# Editing a minibinder against ribosomal silencing factor RsfS

Target, RsfS from Bacteroidota: MITHDLRVMADAMLDKKAQNVIDIDLRPLGTAITDHFMICNADSTTNVNAIADNVIKMMREEGRKPIRTQGMENNFWIILDYGDIVAHIFLTEYREFYRLEDLWADAPHKEYKPRRVPKTKKTVTDAE

Starting minibinder, 70 residues: MKEEERRELERVKREILDLLEQILKNADPPVLSPVVNLFFSFAEDIESVEAAKKFREPVQKILDIILEQQ

The predicted pose of the binder on its target:
Amino acid sequence: MITHDLRVMADAMLDKKAQNVIDIDLRPLGTAITDHFMICNADSTTNVNAIADNVIKMMREEGRKPIRTQGMENNFWIILDYGDIVAHIFLTEYREFYRLEDLWADAPHKEYKPRRVPKTKKTVTDAE
Amino acid sequence: MKEEERRELERVKREILDLLEQILKNADPPVLSPVVNLFFSFAEDIESVEAAKKFREPVQKILDIILEQQ
Repeated sequence: MITHDLRVMADAMLDKKAQNVIDIDLRPLGTAITDHFMICNADSTTNVNAIADNVIKMMREEGRKPIRTQGMENNFWIILDYGDIVAHIFLTEYREFYRLEDLWADAPHKEYKPRRVPKTKKTVTDAE
Repeated sequence: MKEEERRELERVKREILDLLEQILKNADPPVLSPVVNLFFSFAEDIESVEAAKKFREPVQKILDIILEQQ
């Protein structure tokens, strides 16, 4: 389910301290090139890489692998293409310079923030 | 699709590919090659003139940003 996969991807980004995590819903535009861009940034290439690795890990746990990856040799702008969702993970200076999300400003945007921290994720199912 | 529309689609797609080539020639290829590769695949999959023209706009804007640094 695409809404679930978007949340999994956003959580993977946020778990590694990604900034300004947004979803751009491209479906209303009628271009039919992909359904969603998920965009975030980080201030170091090390953290950009860690975000990308965690997205790949958590999406794989959902049974999904990227059909293509680009940019991991330098971590300036990583693209993880899942077909219906394309993740863009930027070093901050490049997100600010190119302003990719403004190119689709007429599409719906949704910002993802850390969920309110539950006391534990496991407690509800195991004990109670 | 009419032959006239097919020719126009091919023309707009060729414009997009030319813009992408200009982006690579005028910028830092390691930074931009991921998005250029993605956009190349998008351009190949577009099947309407209207969609192609809408996609050309963001590609042109990226090139404009790059050229403003020149």

Every structure and binding outcome described here was computed rather than measured.

In the starting model, the binder's second helix lay across target strands bearing Phe37, Gln70, Trp77, Ile79 and Val86. Its third helix met the target's helical residues Phe97, Tyr98, Leu103 and Trp104. Target loops around Ile33 and Asn74 completed this largely hydrophobic site. Each mutant was made from the running best, initially the starting design, and compared with it.

## p.Leu38Tyr

Consider p.Leu38Tyr, which worsened predicted binding. On the binder's second helix, leucine had touched target Ile79 and Val86. Tyrosine kept Ile79 but left Val86 for target Arg68, Gln70 and Asp81, and the binder shifted. The larger, more polar side chain probably fitted poorly, and a new salt bridge from binder Asp45 to target Arg68 did not compensate.

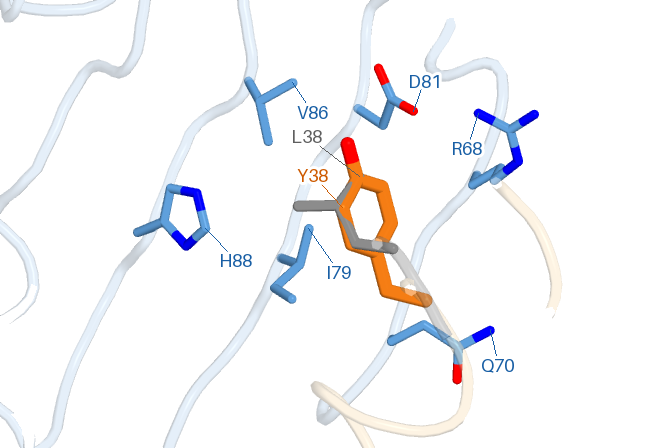
The p.Leu38Tyr edit, with the old side chain gray, the new one orange, and target residues including Arg68, Ile79 and Val86 blue. Here and below, any dashes link polar atoms that lie close in one sampled model; a bond that most other predictions lack is treated as absent in the text.

## p.Pro58Ala

In the p.Pro58Ala mutant, the binder's modelled hold was weaker. This third-helix position still touched target Leu103 and Trp104, but binder Val35 lost target Ile79 and binder Phe39 lost Trp104. Proline's ring may have helped seat the surrounding interface.

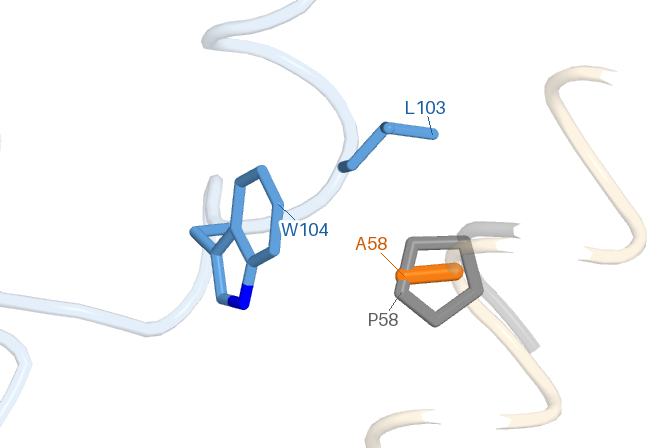
The p.Pro58Ala edit beside target Leu103 and Trp104.

## p.Ile46Gly

For p.Ile46Gly, predicted affinity went sharply down. Isoleucine had rested against target Ile33 from a binder loop, and with glycine the binder could not be placed reliably. Lost hydrophobic contact or a looser loop could have been responsible.

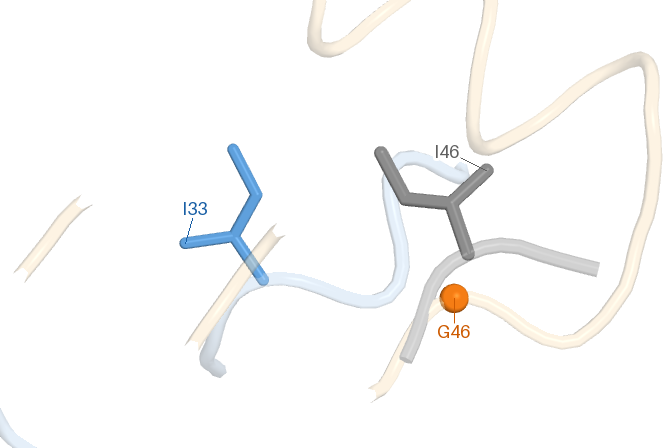
The p.Ile46Gly edit beside target Ile33.

## p.Phe42Met

In the calculations, p.Phe42Met appeared to compromise binding. The second-helix phenylalanine had covered target Ile33, Thr34 and Phe37, whereas methionine missed Thr34. A flexible chain seemed a poor substitute for a broad, rigid ring.

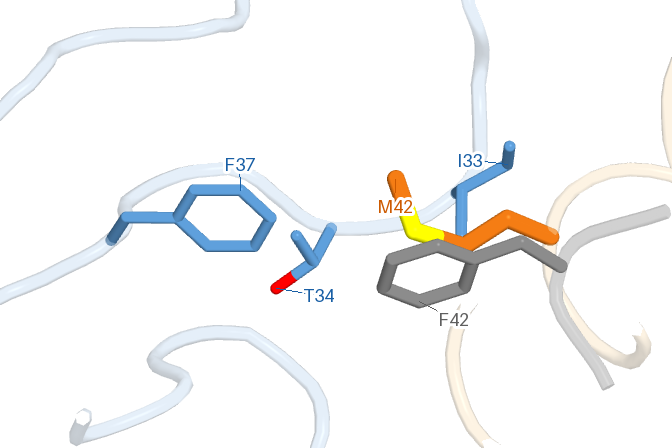
The p.Phe42Met edit with target Ile33, Thr34 and Phe37.

## p.Phe39Glu

The predicted affinity of p.Phe39Glu came out far behind the running best. Phenylalanine on the second helix had leaned against target Trp104, and the mutant gave no dependable binding arrangement. Burying a carboxylate in place of an aromatic ring was probably costly.

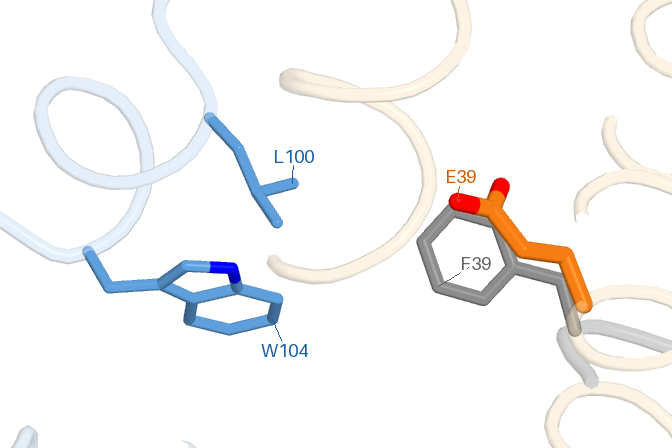
The p.Phe39Glu edit near target Leu100 and Trp104.

## p.Lys61Phe

Consider p.Lys61Phe, which reduced computed binding. Both side chains reached target Leu103 from the third helix, so the ring found no new partner. Meanwhile, binder Val35 and Phe39 lost their respective contacts with target Ile79 and Trp104.

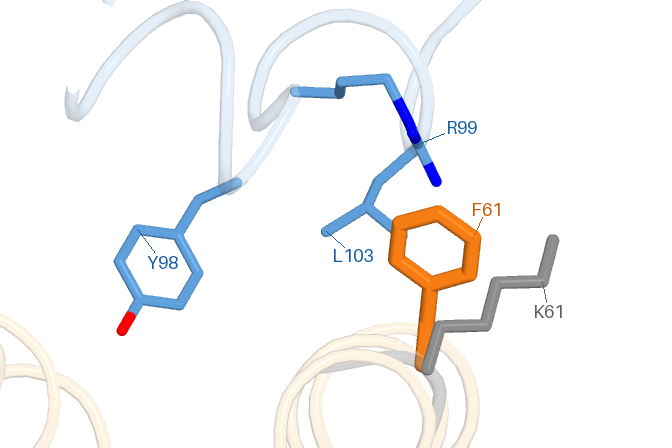
The p.Lys61Phe edit with target Tyr98, Arg99 and Leu103.

## p.Gln69Ile

In the p.Gln69Ile mutant, the predicted hold was essentially unchanged, and the edit was not kept. Near the end of the third helix, either residue touched target Phe97, and added hydrophobicity brought no evident benefit.

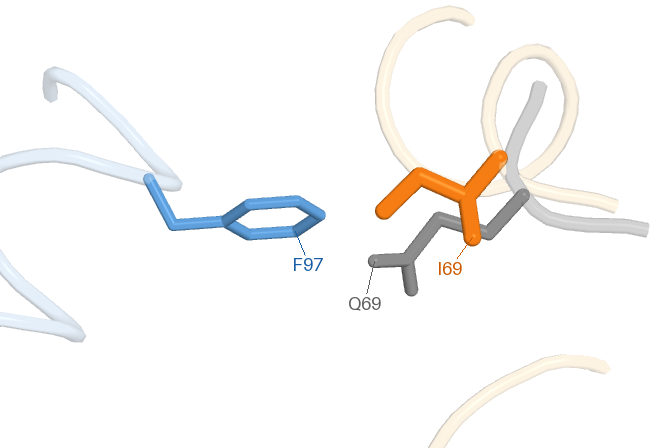
The p.Gln69Ile edit beside target Phe97.

## p.Val31Trp

With p.Val31Trp, computed affinity fell steeply. Valine, early in the second helix, had nestled against target Phe76 and Tyr94. The mutant's placement was too uncertain to read, although the bulky indole may simply have lacked room.

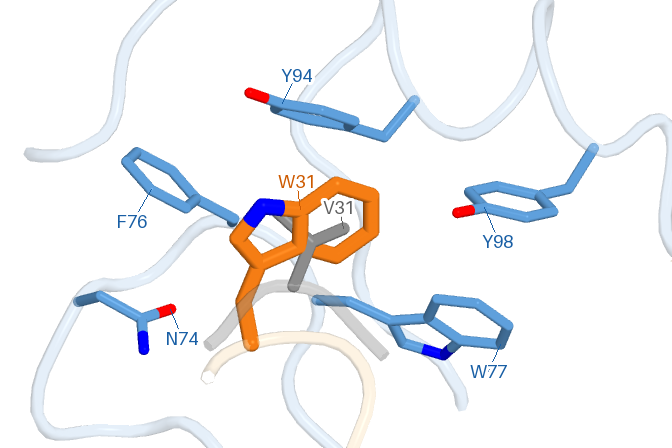
The p.Val31Trp edit among target Phe76, Trp77, Tyr94 and Tyr98.

## p.Val31Tyr

As modelled, p.Val31Tyr appeared to impair binding. Tyrosine retained target Phe76 and Tyr94 and added Tyr98, but the backbone hydrogen bond between binder Pro30 and target Asn74 disappeared. As with tryptophan, a large ring seemed hard to accommodate.

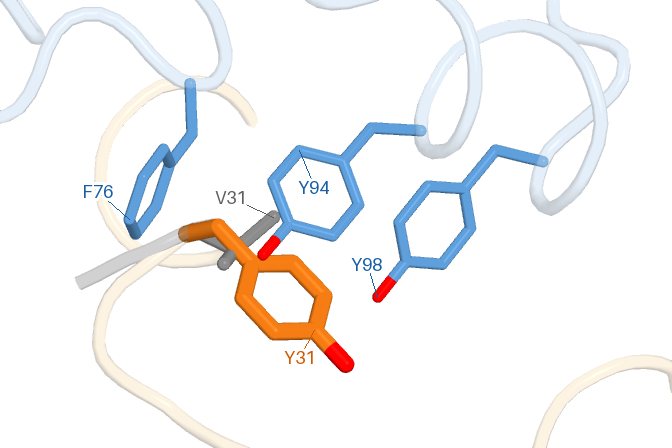
The p.Val31Tyr edit with target Phe76, Tyr94 and Tyr98.

## p.Pro30Glu

The predicted affinity of p.Pro30Glu came out far ahead, making it the running best. At the start of the second helix, glutamate preserved proline's backbone hydrogen bond to target Asn74. The gains lay elsewhere: binder Lys54 met target Gly30, and binder Ile66 met target Tyr98. Removing proline's constraint may have let the helices settle, though the local contacts did not explain the gain.

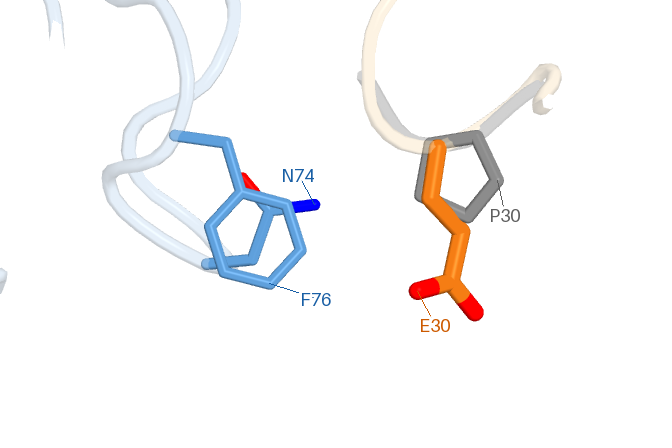
The p.Pro30Glu edit near target Asn74 and Phe76.

## p.Pro58Ala on the Glu30 background

Consider p.Pro58Ala again, which this time greatly worsened predicted binding. Alanine kept proline's contact with target Trp104, but binder Asn37 fitted less closely against target Gln70, and binder Lys54 lost target Gly30. Once more, the losses lay away from the edit.

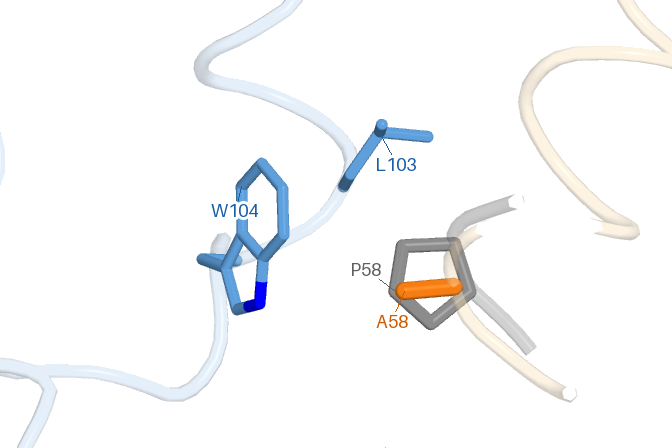
The p.Pro58Ala edit with target Leu103 and Trp104.

## p.Leu32Val

In the p.Leu32Val mutant, the modelled hold was stronger, and the edit joined p.Pro30Glu in the running best. The shorter second-helix side chain gave up target Trp77 while keeping Tyr98. Binder Leu38 now reached target Phe37, while target Arg99 gained a contact with binder Ile65 and a salt bridge with binder Glu68. Trimming one residue may have let others approach.

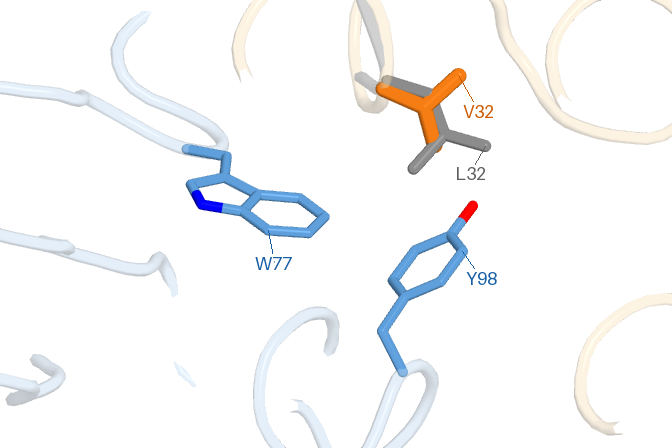
The p.Leu32Val edit beside target Trp77 and Tyr98.

## p.Ile46Lys

For p.Ile46Lys, expected affinity dropped sharply. The loop isoleucine had only grazed target Thr31 and Ile33, and lysine instead hydrogen-bonded to the backbone of target Ala32. Binder Leu38 lost target Phe37, and binder Phe55 lost target Thr31. Together with the glycine mutant, this suggested that a hydrophobic residue here supported the neighbouring interface.

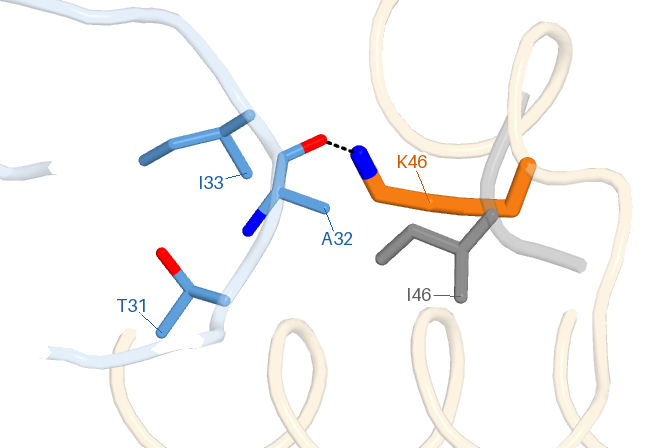
The p.Ile46Lys edit with target Thr31, Ala32 and Ile33.

## p.Glu30Asp

By prediction, p.Glu30Asp appeared neutral, so glutamate stayed. Aspartate maintained the backbone hydrogen bond to target Asn74 and also touched target Phe76. The length of the acidic side chain seemed to matter little.

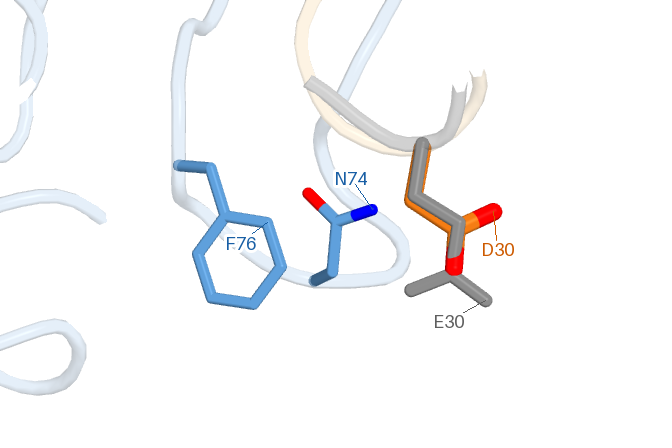
The p.Glu30Asp edit near target Asn74 and Phe76.

## p.Lys61Glu

The computed affinity of p.Lys61Glu came out about even with the running best, which kept lysine. Either residue touched target Leu103, although binder Leu38 lost target Phe37 in the mutant. Tolerance of either charge, but not phenylalanine, suggested a preference for flexible polar residues.

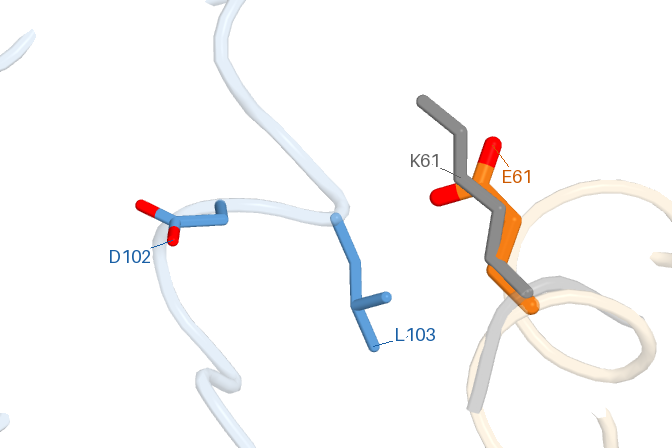
The p.Lys61Glu edit beside target Asp102 and Leu103.

## p.Ser41Phe

Consider p.Ser41Phe, which left predicted binding much the same and was not retained. On the second helix, serine's hydrogen bond to target Arg68 gave way to a ring lying against that arginine, plausibly an even trade.

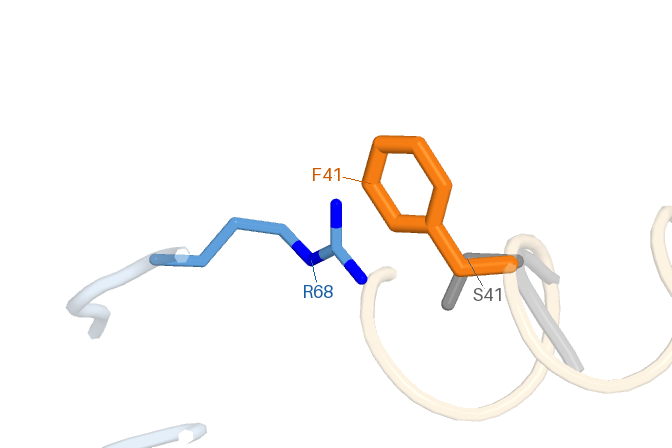
The p.Ser41Phe edit beside target Arg68.

## p.Ile62Phe

In the p.Ile62Phe mutant, the predicted hold was stronger, and the edit was carried forward. From the third helix, phenylalanine kept isoleucine's contacts with target Tyr98 and Leu103 and extended to Trp77, probably filling hydrophobic space. Binder Asp28 gained a backbone hydrogen bond to target Tyr98, and binder Lys54 reached target Thr31, although binder Ile65 lost Tyr98.

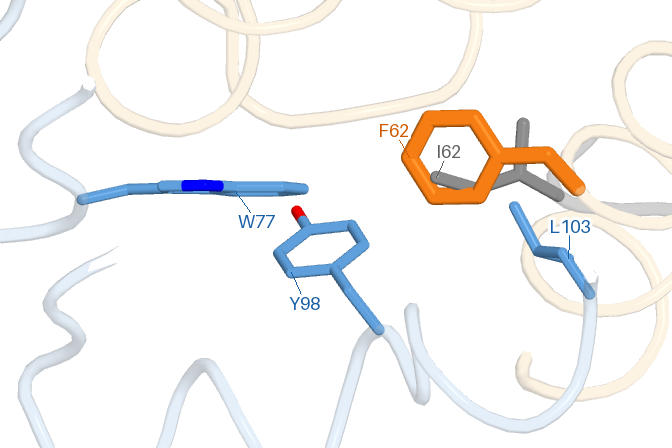
The p.Ile62Phe edit among target Trp77, Tyr98 and Leu103.

## p.Pro34Leu

With p.Pro34Leu, modelled affinity went down. The second-helix proline had touched target Gln70 and Ile79, but leucine kept only Gln70. Binder Ala27 and Asp28 parted from target Tyr98, and binder Glu30 lost its backbone bond to target Asn74. Proline may have shaped this whole stretch.

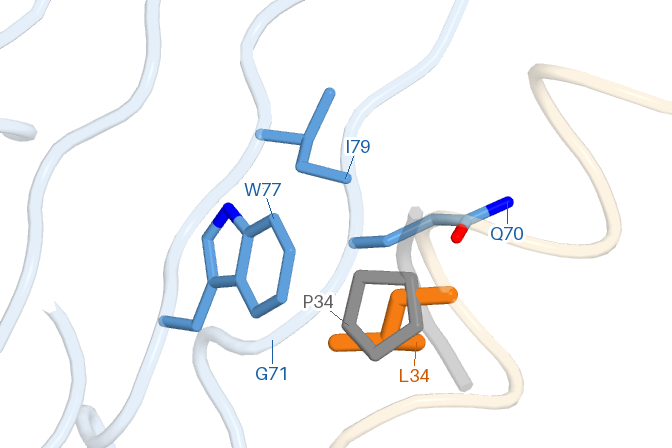
The p.Pro34Leu edit with target Gln70, Gly71, Trp77 and Ile79.

## p.Leu38Phe

In the models, p.Leu38Phe appeared to weaken binding. The ring kept target Phe37 and Val86 but exchanged hydrophobic Ile79 for charged Asp81. Binder Ser41 lost its hydrogen bond to target Arg68, and binder Phe42 lost target Phe37. Since tyrosine had also fared worse than leucine, aromatic bulk was the likely problem.

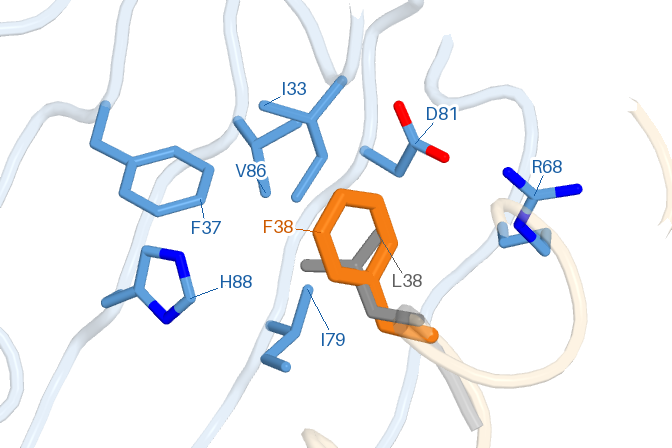
The p.Leu38Phe edit among target Phe37, Ile79, Asp81 and Val86.

## The final design and what RsfS wants

The overall best combined p.Pro30Glu, p.Leu32Val and p.Ile62Phe. Its predicted binding was far better than the starting design's, and its interface was modelled with confidence.

Final sequence: MKEEERRELERVKREILDLLEQILKNADPEVVSPVVNLFFSFAEDIESVEAAKKFREPVQKFLDIILEQQ

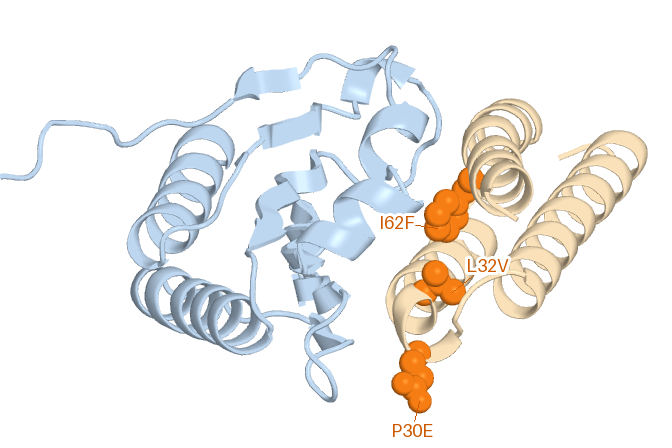
The final complex, with the target pale blue, the binder pale orange, and the side chains changed by p.Pro30Glu, p.Leu32Val and p.Ile62Phe as orange spheres.

The predictions favored hydrophobic side chains of well-matched size. On the binder, that meant compact Val31 and Val32 against the target's aromatic residues, and aliphatic Leu38 over its strands. Rings suited binder position 39 beside target Trp104, position 42 beside target Ile33 and Phe37, and position 62 among target Trp77, Tyr98 and Leu103.

They also favored keeping binder Pro34, Ile46 and Pro58, with either acidic residue in place of proline at position 30. Binder positions 41 and 69 tolerated the hydrophobic replacements tried, and position 61 accepted either charge. The changes to avoid were aromatic rings at binder positions 31, 38 and 61, glutamate at 39, methionine at 42, and glycine or lysine at 46.